# Reviewing a minibinder against a Methylococcales DUF2442 domain-containing protein

Target sequence: MSSSKLGKHISEVEVTGITEYGIWILIRGREYFLSYDKFPWFRGQPSEIVCHVREETPGHLYWPKLDVDSSLEIIEHPERFPLVSA

Starting binder, 82 residues: QSAKERLRDEVYAYFREDLEDEELWEELEEDLEGGPLGRRIDIMLEAILEGVDEDDEEELRRVAENVARSQLRMWLRRRRRR

A model of the two together, with the target as the first chain:
Amino acid sequence: MSSSKLGKHISEVEVTGITEYGIWILIRGREYFLSYDKFPWFRGQPSEIVCHVREETPGHLYWPKLDVDSSLEIIEHPERFPLVSA
Amino acid sequence: QSAKERLRDEVYAYFREDLEDEELWEELEEDLEGGPLGRRIDIMLEAILEGVDEDDEEELRRVAENVARSQLRMWLRRRRRR
């Protein structure tokens, strides 16, 4: 739903829910669930830190306060990337 | 009946018990059947069950309760945003 990447700071990514079992993330209109079992870096973190995410390039996400990066491919198929999701 | 199906039934039962407003329940039920709420619940339960012992009935009950609470809270919040 972003109309431009040139100065429109409309986030294409937003954390929409923090639950006991993981976080919900909206990425370009689709929602993904990142469980703490597959993405343990988010477990127990303050919501401000977890919600501070940005899309560096299409499909590439970065959490600056955690120094964690991920991608749509990892988020959609975490079983294929055990070293990153563990 | 699979563990995921049992948990989904328990989540739905929590919604039914929590919502006394029949019109609100009907709106939520539509979102459960083929809508975003039902899809989110299925996604969460599938992911959670990968990391829990399906024979641990106490843990499964806690999962259903926590999933129901979180998803109802999110659903109500999003409903107000519309």

The site is a strand surface bearing the target's Thr16, Gly17, Thr19, Trp24, Glu31 and Phe33, bordered by loop residues Glu20, Tyr21, Asp37 and Lys38. The binder meets it with helices 3 and 4. All structures and binding outcomes here are computational estimates, and none has been measured.

Each trial makes substitutions in the template, the best binder so far, and is compared with it.

## 1. p.Gln71Tyr and p.Arg78Tyr

Together, these helix 4 substitutions are predicted to weaken binding greatly, and no reliable complex emerges. In the template, Gln71 grazes the target's Trp24, while Arg78 hydrogen-bonds to its Thr16 and forms a salt bridge with its Glu31. Tyrosine cannot replace that charge, but either change could be responsible.

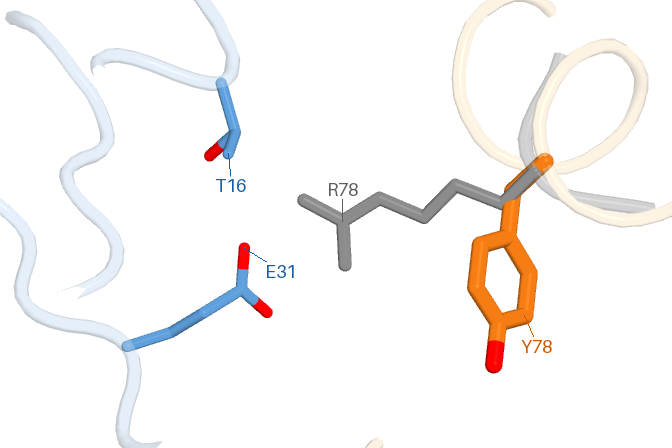
The binder's p.Arg78Tyr is overlaid on the template's pose near target Thr16 and Glu31, with the old side chain gray, the new one orange and target residues blue. Only one of the repeated predictions is pictured each time, with dashes for its possible hydrogen bonds; only those that persist from model to model count as bonds in the text.

## 2. p.Met44Pro

The calculation strongly disfavors this helix 3 substitution and finds no dependable placement. The binder's Met44 lies against the target's Thr19, Trp24 and Phe33. Proline probably both removes that flexible hydrophobic filling and distorts the helix.

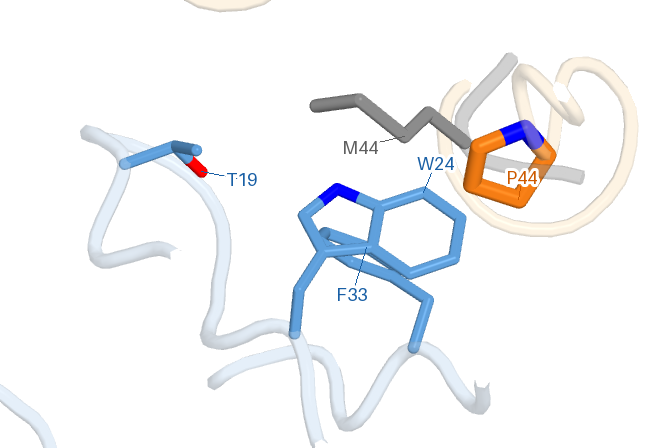
The binder's p.Met44Pro is overlaid on the template's pose beside target Thr19, Trp24 and Phe33.

## 3. p.Ile48Pro and p.Ser70Leu

The modelled interaction gets much weaker, and the binder's position becomes uncertain. The template's Ile48, in helix 3, rests on target Tyr21, and its Ser70, in helix 4, on target Thr19. Proline may disrupt the helix and leucine may crowd a tight spot, but their effects cannot be separated.

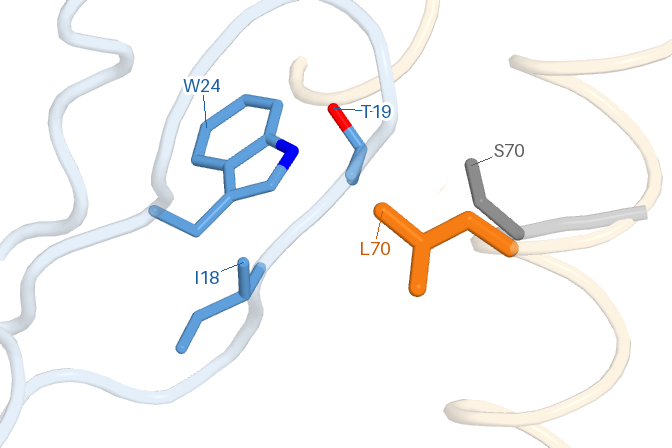
The binder's p.Ser70Leu is overlaid on the template's pose near target Ile18, Thr19 and Trp24.

## 4. p.Met74Ser

This helix 4 substitution is predicted to diminish binding sharply, leaving no trustworthy pose. The binder's Met74 covers the target's Gly17 and Trp24. Glycine leaves room for a long side chain beside the tryptophan ring, and small, polar serine presumably cannot fill it.

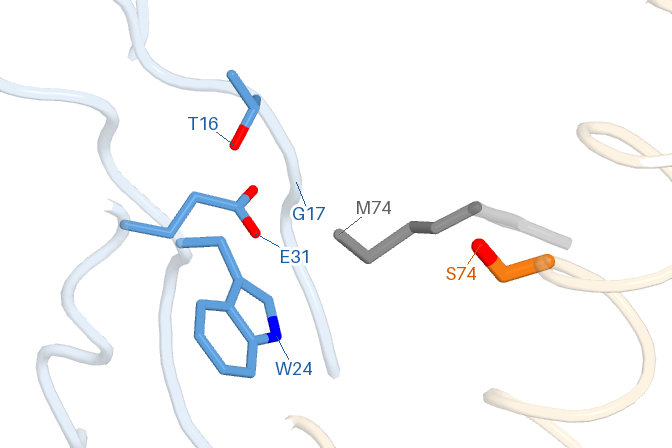
The binder's p.Met74Ser is shown with target Thr16, Gly17, Trp24 and Glu31.

## 5. p.Tyr14Arg

Binding is predicted to weaken with this helix 1 substitution. Neither side chain makes lasting contact with the target, so the interface offers no explanation. The tyrosine might support the binder's own fold.

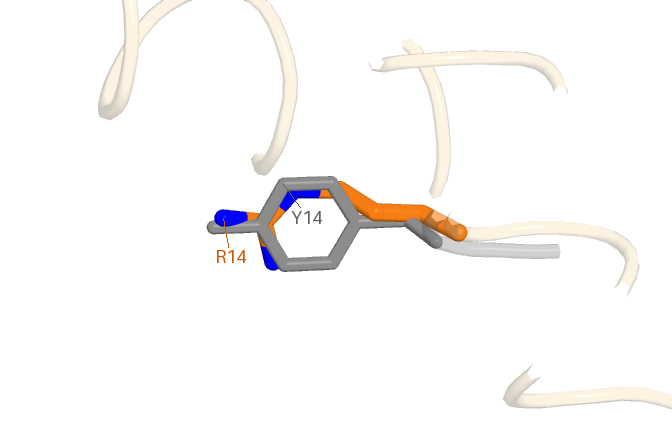
The binder's p.Tyr14Arg is shown, with no target residue near enough to draw.

## 6. p.Ile48Thr and p.Arg78Asn

Predicted binding is about unchanged, and the template stays. The binder, however, adopts a different pose. Its residue 48 leaves target Tyr21 for Val84. Its residue 78 leaves target Thr16 and Glu31 to lie against Tyr62 and Asp69 and hydrogen-bond to the Asp67 backbone. The tie therefore does not show that the original site tolerates these shorter, polar side chains.

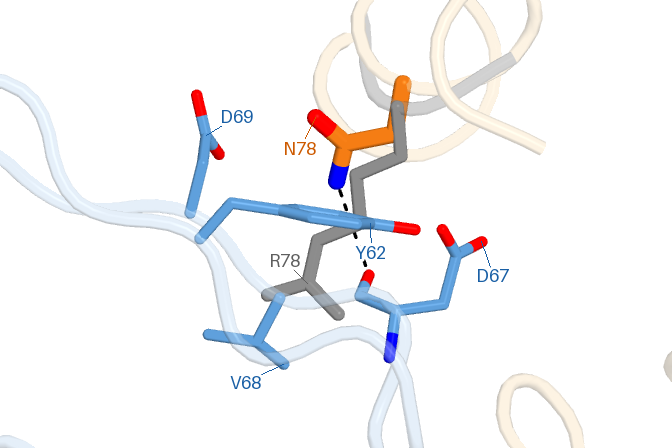
The binder's p.Arg78Asn is shown near target Tyr62, Asp67, Val68 and Asp69, with the old binder overlaid on the new pose.

## 7. p.Arg81Leu

The calculation favors this substitution near the end of helix 4, and the variant becomes the template. The binder's Arg81 only brushes target Glu14, and leucine has no persistent partner on the target. The contacts do not explain the gain, though leucine might steady an arginine-rich helix end by reducing charge repulsion.

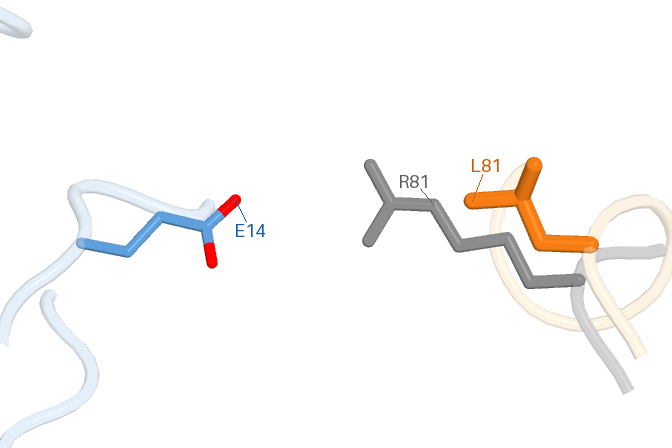
The binder's p.Arg81Leu is shown near target Glu14.

## 8. p.Gln71Lys

A large loss of binding is predicted, with no credible docking arrangement. The binder's Gln71 only skims the target's Thr19 and Trp24. Lysine would bring a positive charge beside these uncharged residues, so the neutral amide may matter more than its light contact suggests.

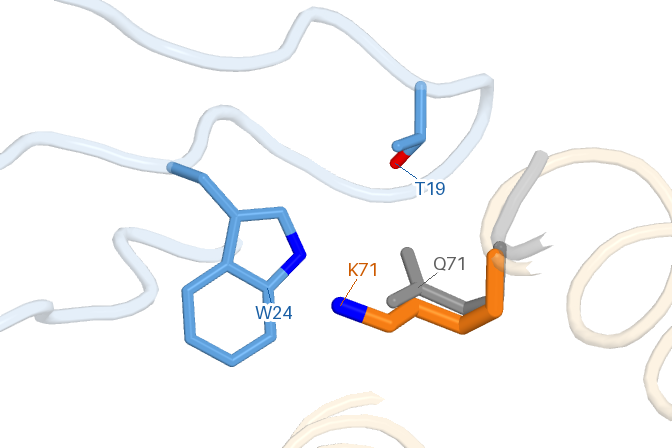
The binder's p.Gln71Lys is overlaid on the template's pose beside target Thr19 and Trp24.

## 9. p.Ile48Ala and p.Val63Ile

This pair is strongly disfavored by the calculation. Both binder positions, in helices 3 and 4, still touch target Tyr21. The binder's Ile43 gains contact with target Phe33 and its Val67 with Tyr21, but its Glu50 loses a salt bridge to target Lys38. Alanine may cover the tyrosine ring too thinly, although neither substitution is isolated.

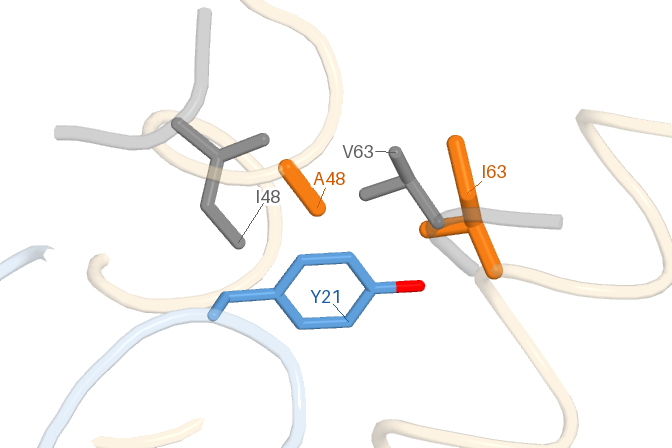
The binder's p.Ile48Ala and p.Val63Ile are shown with target Tyr21.

## 10. p.Glu46Asp and p.Gly51Lys

These helix 3 substitutions are predicted to boost binding, and both enter the template. Binder residue 46 makes no regular target contact in either form. Where Gly51 hardly reached target Asp37, Lys51 now lies against it. The binder's Ile43 also meets target Phe33, and its Val67 meets Tyr21.

Lysine plausibly suits the acidic loop, and replacing glycine may firm up the helix, but the credit belongs to the pair. The Ile43 and Val67 contacts also appear in trial 9, so they alone do not ensure a gain.

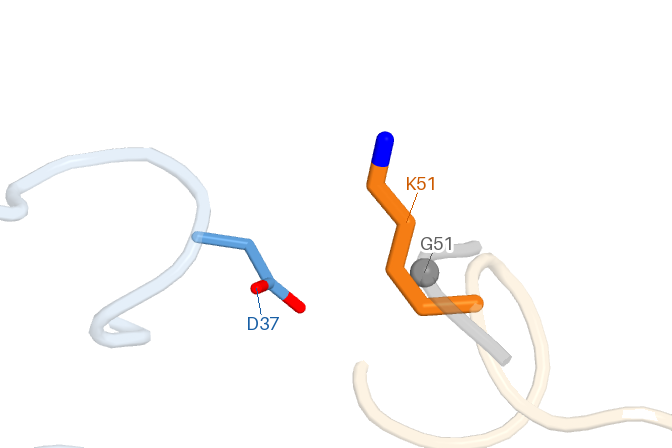
The binder's p.Gly51Lys is shown beside target Asp37.

## 11. p.Asn66Val and p.Ser70Leu

With these helix 4 substitutions, the modelled interaction gets far weaker and has no well-defined geometry. The template's Asn66 leans on target Tyr21 and hydrogen-bonds to it, a bond that valine's side chain cannot make. Leucine again replaces the small serine facing target Thr19. Both Leu70 variants fare badly, which suggests crowding, though each carries another change.

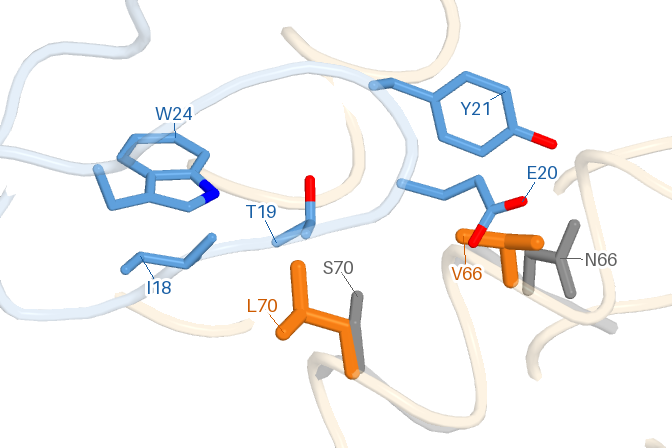
The binder's p.Asn66Val and p.Ser70Leu are overlaid on the template's pose near target Ile18, Thr19, Glu20, Tyr21 and Trp24.

## 12. p.Phe15Leu and p.Val63Ile

The calculation shows no clear preference, so neither substitution is kept. Binder residue 15, in helix 1, stays off the interface. Ile63 meets target Tyr21 more fully than valine does in this template, and the binder's Arg73 gains a hydrogen bond to the target's Ile18 backbone. Tolerance of Ile63 here points toward Ala48 as the problem in trial 9.

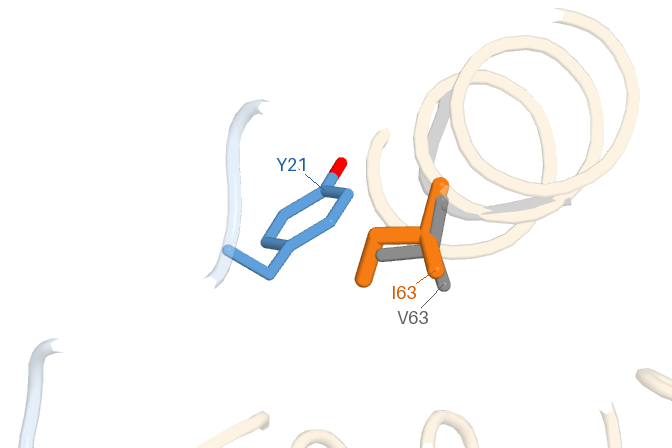
The binder's p.Val63Ile is shown beside target Tyr21.

## 13. p.Tyr12Arg

This helix 1 substitution leaves predicted binding essentially level and is not carried forward. Neither side chain engages the target consistently. The hydrogen bond from binder Arg78 to target Thr16 disappears at no evident cost, suggesting that it is dispensable.

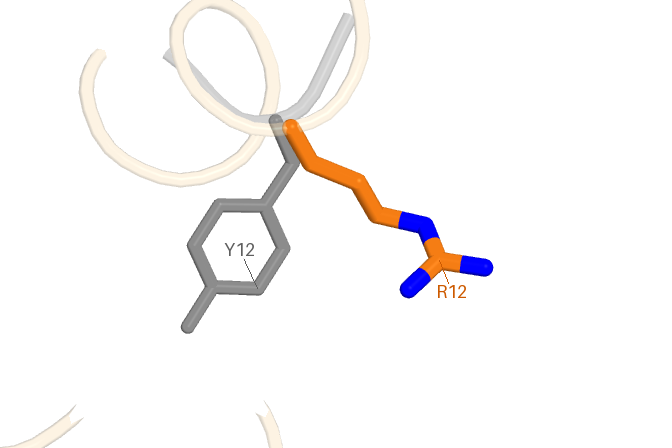
The binder's p.Tyr12Arg is shown, with no target residue close enough to include.

## 14. p.Gln71Ile

Isoleucine here is predicted to weaken binding markedly. It loses glutamine's light touch on target Thr19 and Trp24. Elsewhere, binder Asn66 gains a hydrogen bond to target Glu20, while binder Lys51 and Arg78 lose their links to target Asp37 and Thr16, respectively. Aromatic, charged and branched replacements at position 71 all accompany large losses, so glutamine's particular shape and neutral polarity may help seat helix 4.

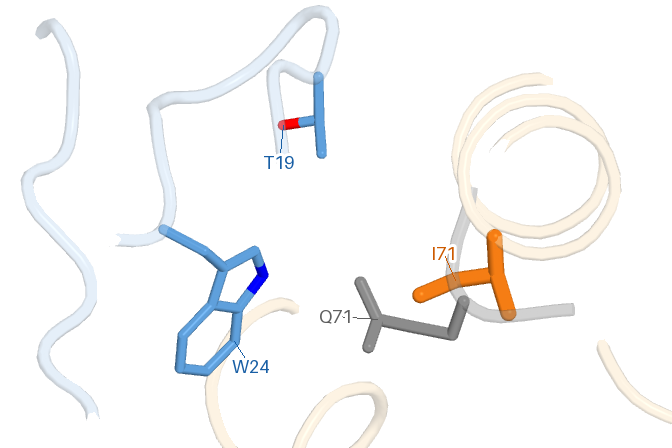
The binder's p.Gln71Ile is shown near target Thr19 and Trp24.

## 15. p.Ala47Tyr

The modelled interaction gets much weaker with this helix 3 substitution, and no convincing complex forms. The binder's Ala47 sits directly against target Phe33. Its methyl group likely allows a close approach that a bulky ring obstructs.

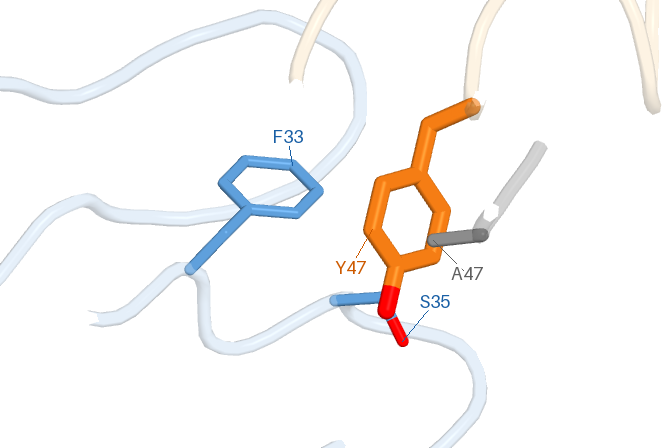
The binder's p.Ala47Tyr is shown with target Phe33 and Ser35.

## 16. p.Ile41Val and p.Ile48Ala

The calculation heavily disfavors this helix 3 pair. Binder residue 41 has no sustained target contact either way, and Ala48 still touches target Tyr21. The binder's Glu50 loses its salt bridge to target Lys38 and approaches the like-charged Asp37.

Other shifts look helpful but evidently do not compensate. Binder Lys51 trades its packing against target Asp37 for a salt bridge, binder Arg62 pairs with target Glu20, and binder Arg39 moves away from target Arg30. Both Ala48 variants lose the Lys38 bridge, hinting that isoleucine helps position helix 3.

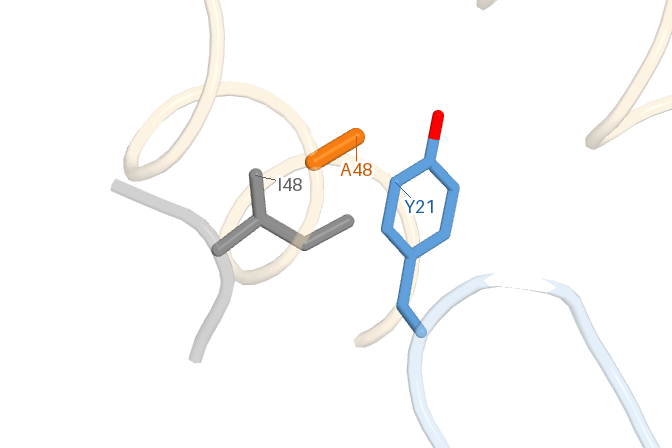
The binder's p.Ile48Ala is shown beside target Tyr21.

## The best design and what the target wants

The best design comes from trial 10 and carries p.Glu46Asp, p.Gly51Lys and p.Arg81Leu. It is predicted to bind far more strongly than the starting binder, with a confidently modelled interface.

Final sequence: QSAKERLRDEVYAYFREDLEDEELWEELEEDLEGGPLGRRIDIMLDAILEKVDEDDEEELRRVAENVARSQLRMWLRRRRLR

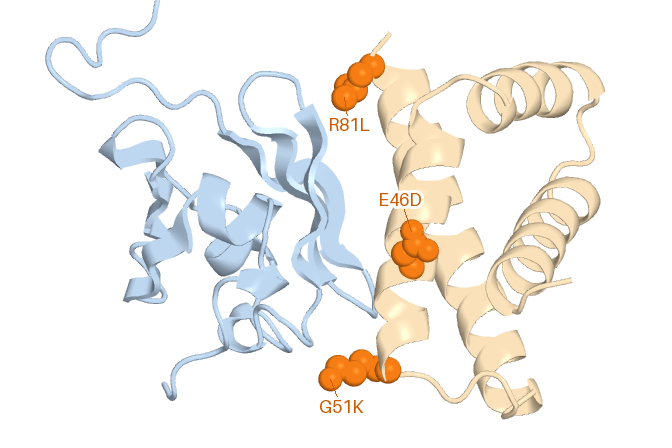
The final complex is shown with the target pale blue, the binder pale orange and side chains that differ from the start as orange spheres.

The predictions favor a closely fitted hydrophobic center. The binder's Met44 and Met74 supply long, flexible side chains around target Trp24, supported by binder Ile43, while binder Ala47 stays small against target Phe33. Target Tyr21 appears to suit the binder's bulky Ile48, nonpolar Val67 and hydrogen-bonding Asn66. Near target Thr19, the calculations favor keeping the binder's neutral Gln71 and, less certainly, its small Ser70.

At the rim, the preferred model matches charges. Binder Arg40 and Arg78 pair with target Glu31, binder Glu50 pairs with target Lys38, and binder Lys51 lies against target Asp37. Lys51 is favored together with Asp46, and Leu81 is favored without a direct contact.

The predictions argue against proline in helix 3, a shortened side chain at binder position 74, a large ring at 47, lysine or isoleucine at 71, and arginine at 14. Alanine at 48 and leucine at 70 also look unfavorable, though both are seen only in pairs.